# Changing a nanobody against a nematode alpha-galactosidase

The target, alpha-galactosidase from Nematoda: MESYPLMAAALNATGRPIMYSCEWPFYLLDEPKKINYTEIAESCNLWRNFNDVSNSWLSIIEIMDFYNANQQKLIDAAGPGQWNDPDMLIIGMKNGLTVDQAKVQMTVWSIWSAPLIMSNDLRDIAPEFKEILLNSDVIAIDQDPMGKMGRLMLNSDDTFVYTKPVMPAQVSDSSFAIAVVNRHRAFDYTVKFALNKVGMYHAAGYHLKDLWSGKDMGIFMPNDTLSVDVPPTGAAMFKATLI

The starting nanobody, numbered sequentially along its chain: DVQLVESGGGLVQAGGSLRLSCAASGFTFSEYSMYWGRQAPGKGREWVSGISYDELFIAYASSVKGRFTISRDNAKNTLYLQMNNLKPEDTALYYCVKPRYIGLASDDLSDEYYYWGQGTQVTVSS

Modelled complex:
Amino acid sequence: MESYPLMAAALNATGRPIMYSCEWPFYLLDEPKKINYTEIAESCNLWRNFNDVSNSWLSIIEIMDFYNANQQKLIDAAGPGQWNDPDMLIIGMKNGLTVDQAKVQMTVWSIWSAPLIMSNDLRDIAPEFKEILLNSDVIAIDQDPMGKMGRLMLNSDDTFVYTKPVMPAQVSDSSFAIAVVNRHRAFDYTVKFALNKVGMYHAAGYHLKDLWSGKDMGIFMPNDTLSVDVPPTGAAMFKATLI
Amino acid sequence: DVQLVESGGGLVQAGGSLRLSCAASGFTFSEYSMYWGRQAPGKGREWVSGISYDELFIAYASSVKGRFTISRDNAKNTLYLQMNNLKPEDTALYYCVKPRYIGLASDDLSDEYYYWGQGTQVTVSS
């Protein structure tokens, strides 16, 4: 029965509305000046804007490259009921992503507020991939009520830091999700940054939780340095809750 | 012209330490991520360690993490590798490596994407 709640949660994240999935931007990719994401968002709930995902790590990289290169337009169009669709989750498909690579897709789709749509039957998926798909803390970031798309804030050496404003929020401040993605195949990366370098300025600080491990990371002030270890082709994800 | 000159290699017993240096010239060192690579006899090139231009992104291959420490001195255009607790399997020719472009990161270790120095030999005896 585990597949029904997740499948129902993914489908019923929409409340069984009629989902108007559009490929409008995809058919205009060779004419980018004709793409009006504001008009698309007014007419569509979802819009495909890049090539179909395939069952490969390279496909995830190519989608990330497109989204990173176009992020301002995509962020401006995104909101509750108005989502960029980077295509389906391929987590747990045979001969596909490793566990670490699956965490990358889940992390990045969640940071982007992307639809979490899958073709797999969860009863047929290996336990380690099922655990990734069922992580309620990561899903909550994806489904955060603010509906913001996350932003790439720092990158070097095929390693990326994103932040996404999330609830709880105040008038001028919000909580954040933080994602760190290492796309390099050979290296464990350690990434260090002060929270204020990625736009986190709440003077009272943040309580951080590692969403993959569940570890309570403690309290960080804006000028405190977060040090993040990320395995090859892997990701780390945190929620930084306003204090 | 890009020049990468490694030094500090030698013969050392297992458990010992060495410090490698790479003197870089012919480019603005402080704008580039820099790497150490190595090649053991009869084997292909492999990554050892990397450090971003601003030192915020630091990388190690799993086989050396905890034993090796990469560092850089942008004022001296020099890259370093402190190698502690050396093992016979660390025996290799060690190279200073520069990406051809700022922001380039490729798993293809070929000369199409990276400049490789001449290398400095590290030999670890048991």

Every structure and outcome here is a computed prediction, not a measurement.

## Leucine 56 to isoleucine, isoleucine 58 to methionine

What comes of exchanging two hydrophobic residues in the binder's CDR2 loop?

The pair gives a predicted gain and becomes the working design. Both positions keep their backbone hydrogen bonds to the target strand carrying Thr190 and Lys192. Ile56 adds packing against target Leu154, and flexible Met58 lies against Thr190 and Lys192. Binder Lys65 gains a salt bridge to target Asp229. This may outweigh the binder's lost contacts from Ser33 and Tyr35.

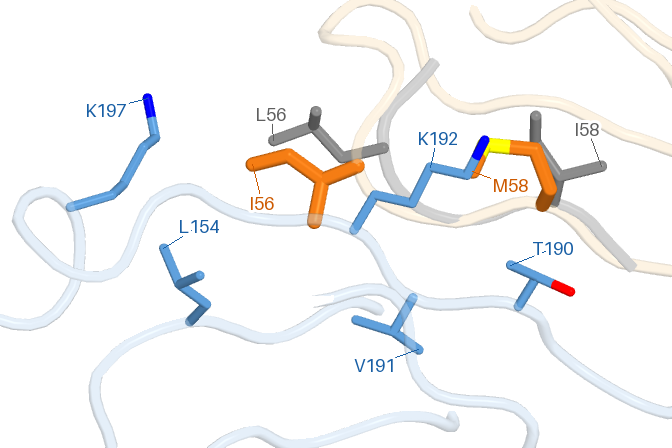
Changes to Ile56 and Met58 near Leu154, Thr190 and Lys192, with old side chains gray, new ones orange and target residues blue. Only one of the repeated predictions is pictured each time, with dashes for its possible hydrogen bonds; only those that persist from model to model count as bonds in the text.

## Isoleucine 56 to lysine, methionine 58 to isoleucine

Can CDR2 take a positive charge while position 58 reverts?

This candidate is far less likely to bind, by the model, and has no reliable pose. Lysine replaces a hydrophobic contact with target Leu154 and may be repelled by target Lys197, while the methionine's packing is also given up.

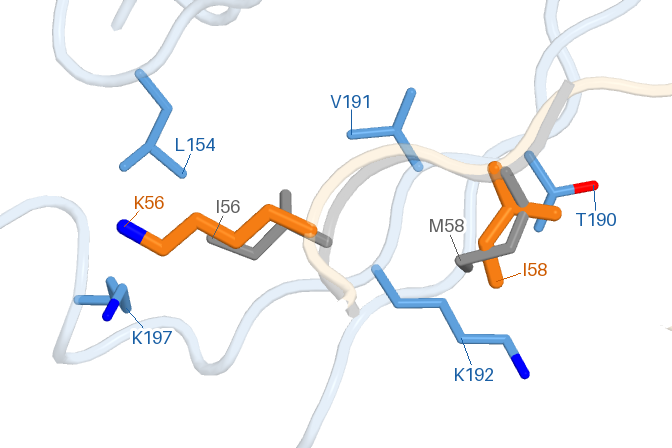
Changes to Lys56 and Ile58 on the earlier pose, near target Leu154 and Lys197.

## Methionine 58 to tryptophan, alanine 105 to arginine

How do larger side chains fare in CDR2 and CDR3?

The predicted loss is large. Trp58 keeps methionine's contacts. Arg105 forms a salt bridge with target Asp65 but approaches the like-charged target Arg183, and binder Lys65 loses its bridge to Asp229. Those costs may dominate, although binder Tyr35 regains its contacts.

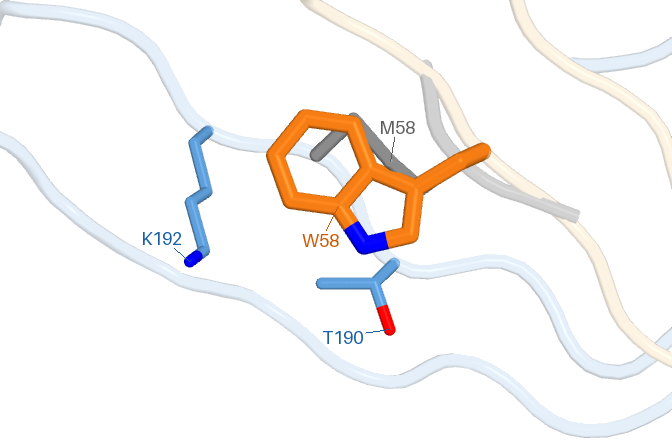
The change to Trp58 beside target Thr190 and Lys192.

## Phenylalanine 57 to histidine, alanine 59 to valine

Does CDR2 accept a polar ring and a branched neighbor?

These changes are expected to hurt badly, and the model cannot place the binder confidently. Phe57 spreads across target Leu154, Asn155, Ser156, Thr159, Tyr189 and Val191, a patch that smaller histidine may cover poorly. Valine may also crowd Ala59's spot against target Phe187 and Tyr189.

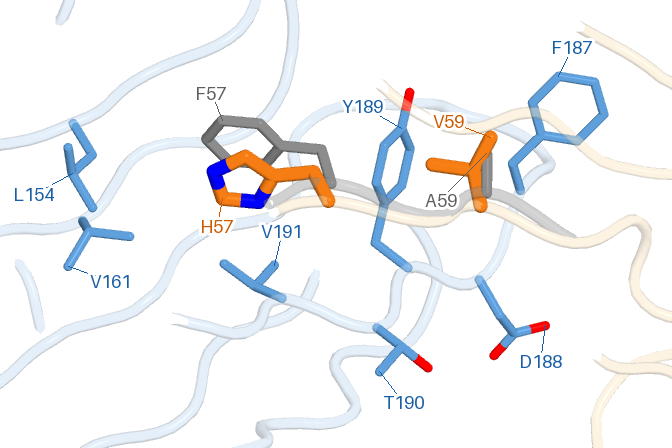
Changes to His57 and Val59 on the earlier pose, near target Tyr189 and Val191.

## Glutamate 55 to valine, alanine 59 to isoleucine

What if CDR2 becomes more hydrophobic?

A large predicted loss follows, with no dependable pose. Glu55 only grazes target Lys192, though its charge may suit that neighbor. Isoleucine could be too bulky where Ala59 meets the target's aromatic rings.

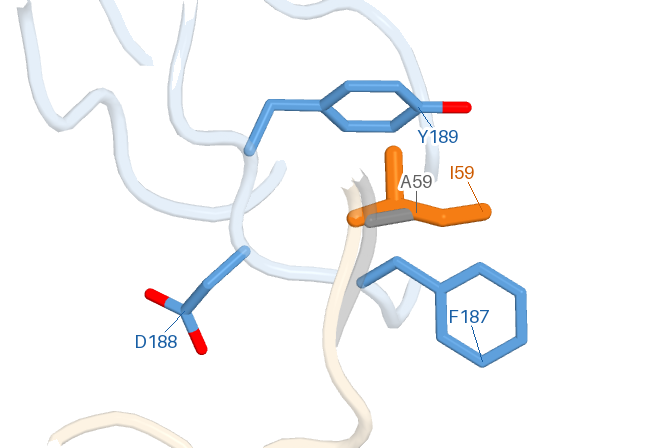
The change to Ile59 on the earlier pose, beside target Phe187 and Tyr189.

## Phenylalanine 57 to isoleucine, glycine 103 to alanine, aspartate 107 to proline

Can the binder trade a CDR2 ring for a stiffer CDR3?

The combination is predicted to be very harmful, leaving the pose uncertain. Isoleucine lacks Phe57's broad, flat face. Gly103 and Asp107 hardly meet the target, but their replacements could distort the loop.

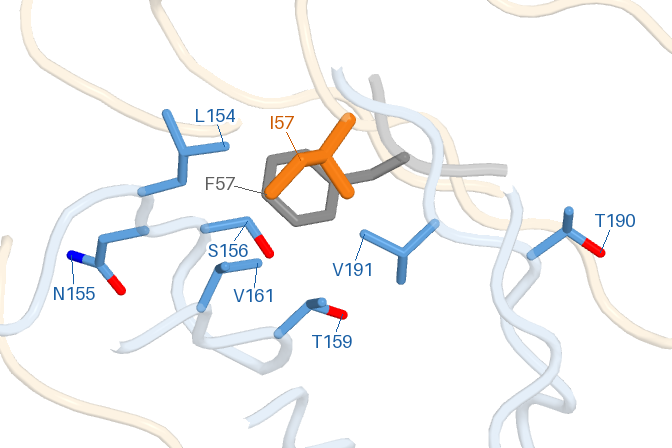
The change to Ile57 near target Leu154, Thr159 and Val191.

## Serine 106 to leucine, aspartate 108 to glutamate

What follows from lengthening two CDR3 side chains?

The binder is more likely to bind, by the model, and both changes join the working design. Ser106 has no lasting contact, whereas Leu106 rests against target Phe187. Covering that ring with a hydrophobic group plausibly explains the gain, though Glu108, which makes no steady contact, is not tested separately.

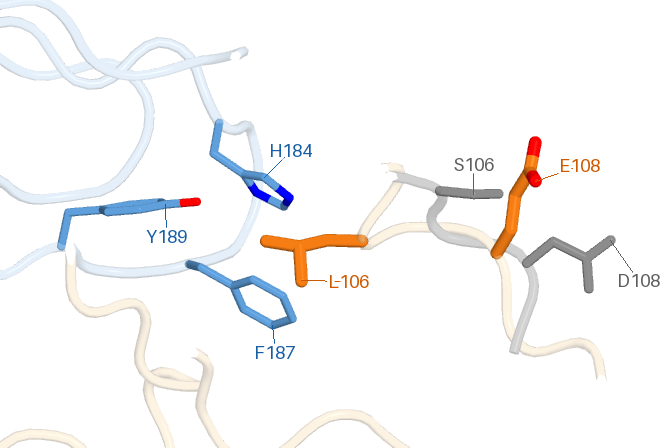
Changes to Leu106 and Glu108 near target Phe187, with the old binder laid onto the new pose.

## Phenylalanine 57 to threonine, alanine 59 to valine

Will two short, branched residues serve in CDR2?

They are expected to hurt greatly, and no convincing pose emerges. Threonine probably leaves much of Phe57's patch uncovered, while valine adds bulk where Ala59 meets target Tyr189.

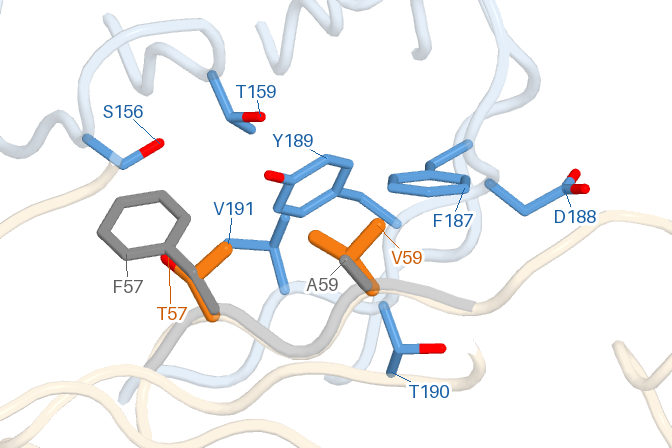
Changes to Thr57 and Val59 on the earlier pose, near target Tyr189 and Val191.

## Glutamate 55 to leucine, isoleucine 56 to lysine, leucine 104 to phenylalanine

How does a more positive CDR2 fare alongside a new CDR3 ring?

The result is a steep predicted loss without a trustworthy pose. Removing an acid and adding lysine near target Lys192 and Lys197 may create repulsion. Leu104 only brushes target Asp157, so its role is unclear.

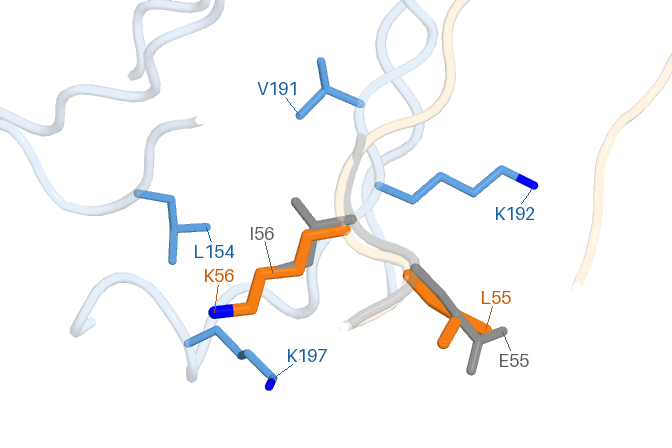
Changes to Leu55 and Lys56 on the earlier pose, near target Lys192 and Lys197.

## Methionine 58 to alanine, glycine 103 to lysine

What happens when CDR2 loses a long side chain and CDR3 gains one?

This is predicted to be harmful. Ala58 keeps the backbone hydrogen bond to target Thr190 but loses the packing on Thr190 and Lys192, suggesting that the side chain matters too. Lys103 finds no steady partner to compensate.

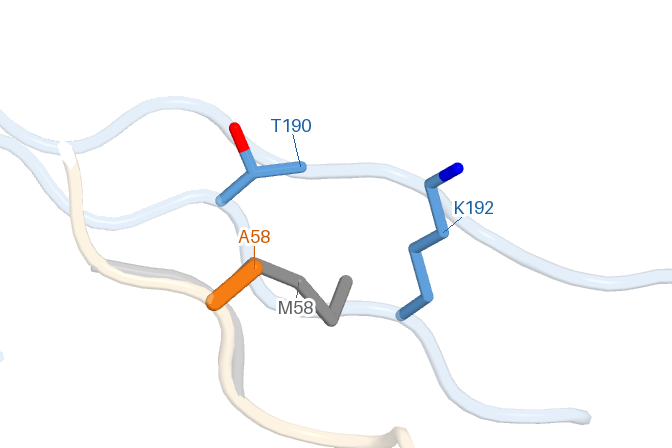
The change to Ala58 beside target Thr190 and Lys192.

## Phenylalanine 57 to isoleucine, alanine 59 to threonine

Does a hydrophobic and polar pairing suit CDR2?

By the model, binding becomes much less likely, and the pose is unresolved. Again Phe57's ring disappears and a branched residue replaces Ala59 beside target Tyr189. Either could be responsible.

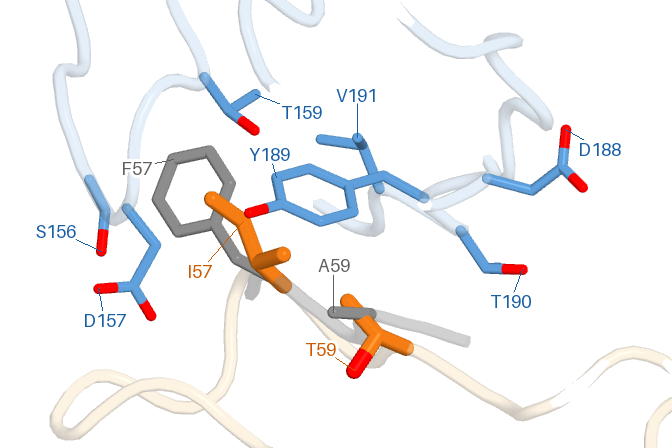
Changes to Ile57 and Thr59 on the earlier pose, near target Thr159 and Tyr189.

## Serine 33 to aspartate, serine 110 to aspartate, glutamate 112 to aspartate

What do extra aspartates in CDR1 and CDR3 do?

They bring a large predicted loss. None of these positions holds a steady target contact before or after, so contacts do not explain it.

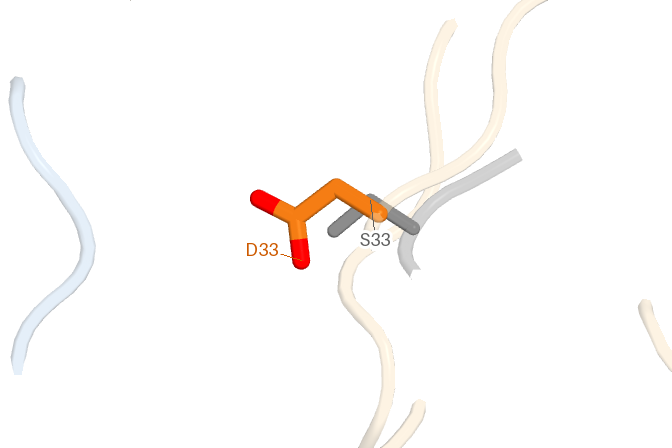
The change to Asp33, with no target residue close enough to draw.

## Isoleucine 56 to leucine, leucine 104 to phenylalanine, leucine 106 to phenylalanine

Can CDR3 carry two new rings while CDR2 regains its leucine?

The set is expected to hurt severely, with no secure pose. It alters both Ile56's fit against target Leu154 and Leu106's against Phe187. The rigid rings may fit poorly, but no change is isolated.

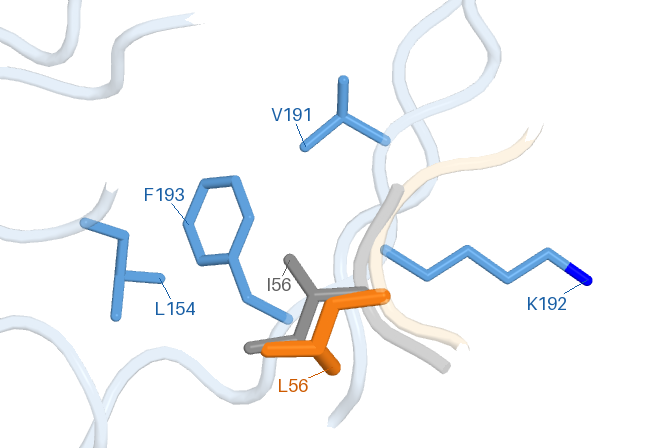
The change to Leu56 near target Leu154 and Lys192.

## Glutamate 55 to aspartate, alanine 105 to glycine, serine 110 to aspartate

How do a shorter CDR2 acid and a more flexible, acidic CDR3 fare?

Together they are predicted to be helpful, and all enter the working design. Asp55 still skims target Lys192, Gly105 lightly meets Asp157, and Asp110 has no steady contact. Binder Phe57 now also reaches target Val161, perhaps through a subtle reseating. Asp110's presence here suggests it is not solely responsible for the previous aspartate candidate's loss.

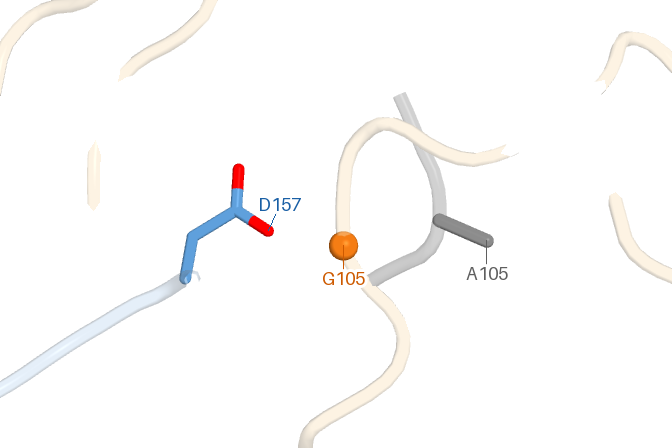
The change to Gly105 beside target Asp157.

## Serine 52 to histidine, phenylalanine 57 to valine, methionine 58 to arginine

What if the middle of CDR2 is rebuilt?

The predicted loss is large, and the binder has no well-defined placement. Valine probably cannot span Phe57's patch, and arginine brings positive charge toward target Lys192. Histidine adds bulk where Ser52 just reaches target Ser156.

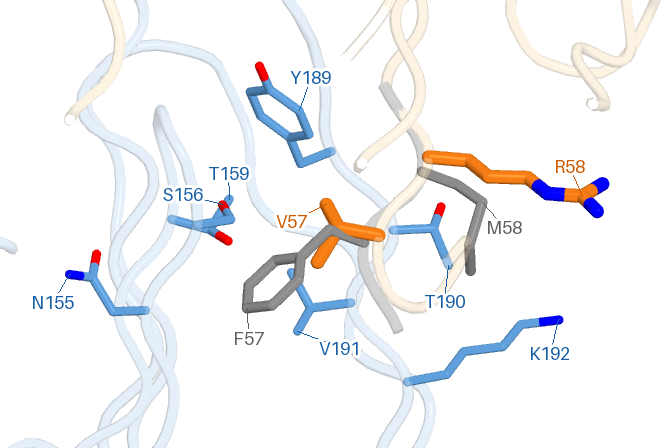
Changes to Val57 and Arg58 on the earlier pose, near target Tyr189 and Lys192.

## Glutamate 31 to aspartate, isoleucine 56 to leucine, leucine 106 to arginine

Does a CDR3 arginine work with conservative changes in CDR1 and CDR2?

This candidate is far less likely to bind, by the model. Arg106 gives up target Phe187 and only grazes Asp158, while binder Phe57 loses Val161. Leu56 still meets target Leu154 and Asp31 has no steady contact, so the lost packing is the likeliest cause, even though binder Ala59 picks up Phe187.

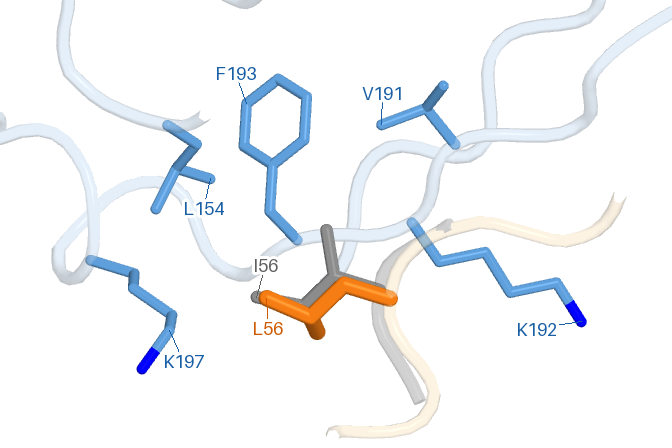
The change to Leu56 near target Leu154 and Lys197.

## What this target wants from a binder

The best design carries Asp55, Ile56, Met58, Gly105, Leu106, Glu108 and Asp110, with a confidently modelled interface and a large predicted gain over the start.

Its sequence: DVQLVESGGGLVQAGGSLRLSCAASGFTFSEYSMYWGRQAPGKGREWVSGISYDDIFMAYASSVKGRFTISRDNAKNTLYLQMNNLKPEDTALYYCVKPRYIGLGLDELDDEYYYWGQGTQVTVSS

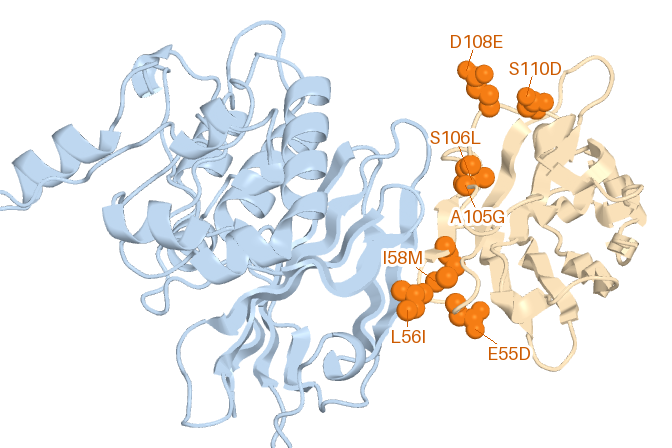
The final complex, target pale blue and binder pale orange, with side chains that differ from the start as orange spheres.

The predictions favor a binder that runs CDR2 along the target's strand, with backbone hydrogen bonds from binder Ile56, Met58 and Tyr60 to target Lys192, Thr190 and Asp188. They favor hydrophobic isoleucine at 56 against Leu154, phenylalanine's broad ring at 57, a long, uncharged methionine at 58, and a small alanine at 59 against Tyr189. Binder Leu106 joins framework Trp47 and Ala61 around target Phe187, while framework Lys65 pairs with target Asp229.

They disfavor candidates that shrink Phe57, enlarge Ala59, remove the acid at 55, put positive charge near target Lys192 and Lys197, or place arginine at binder positions 105 or 106. Because changes always come in groups, these preferences are inferences from combinations.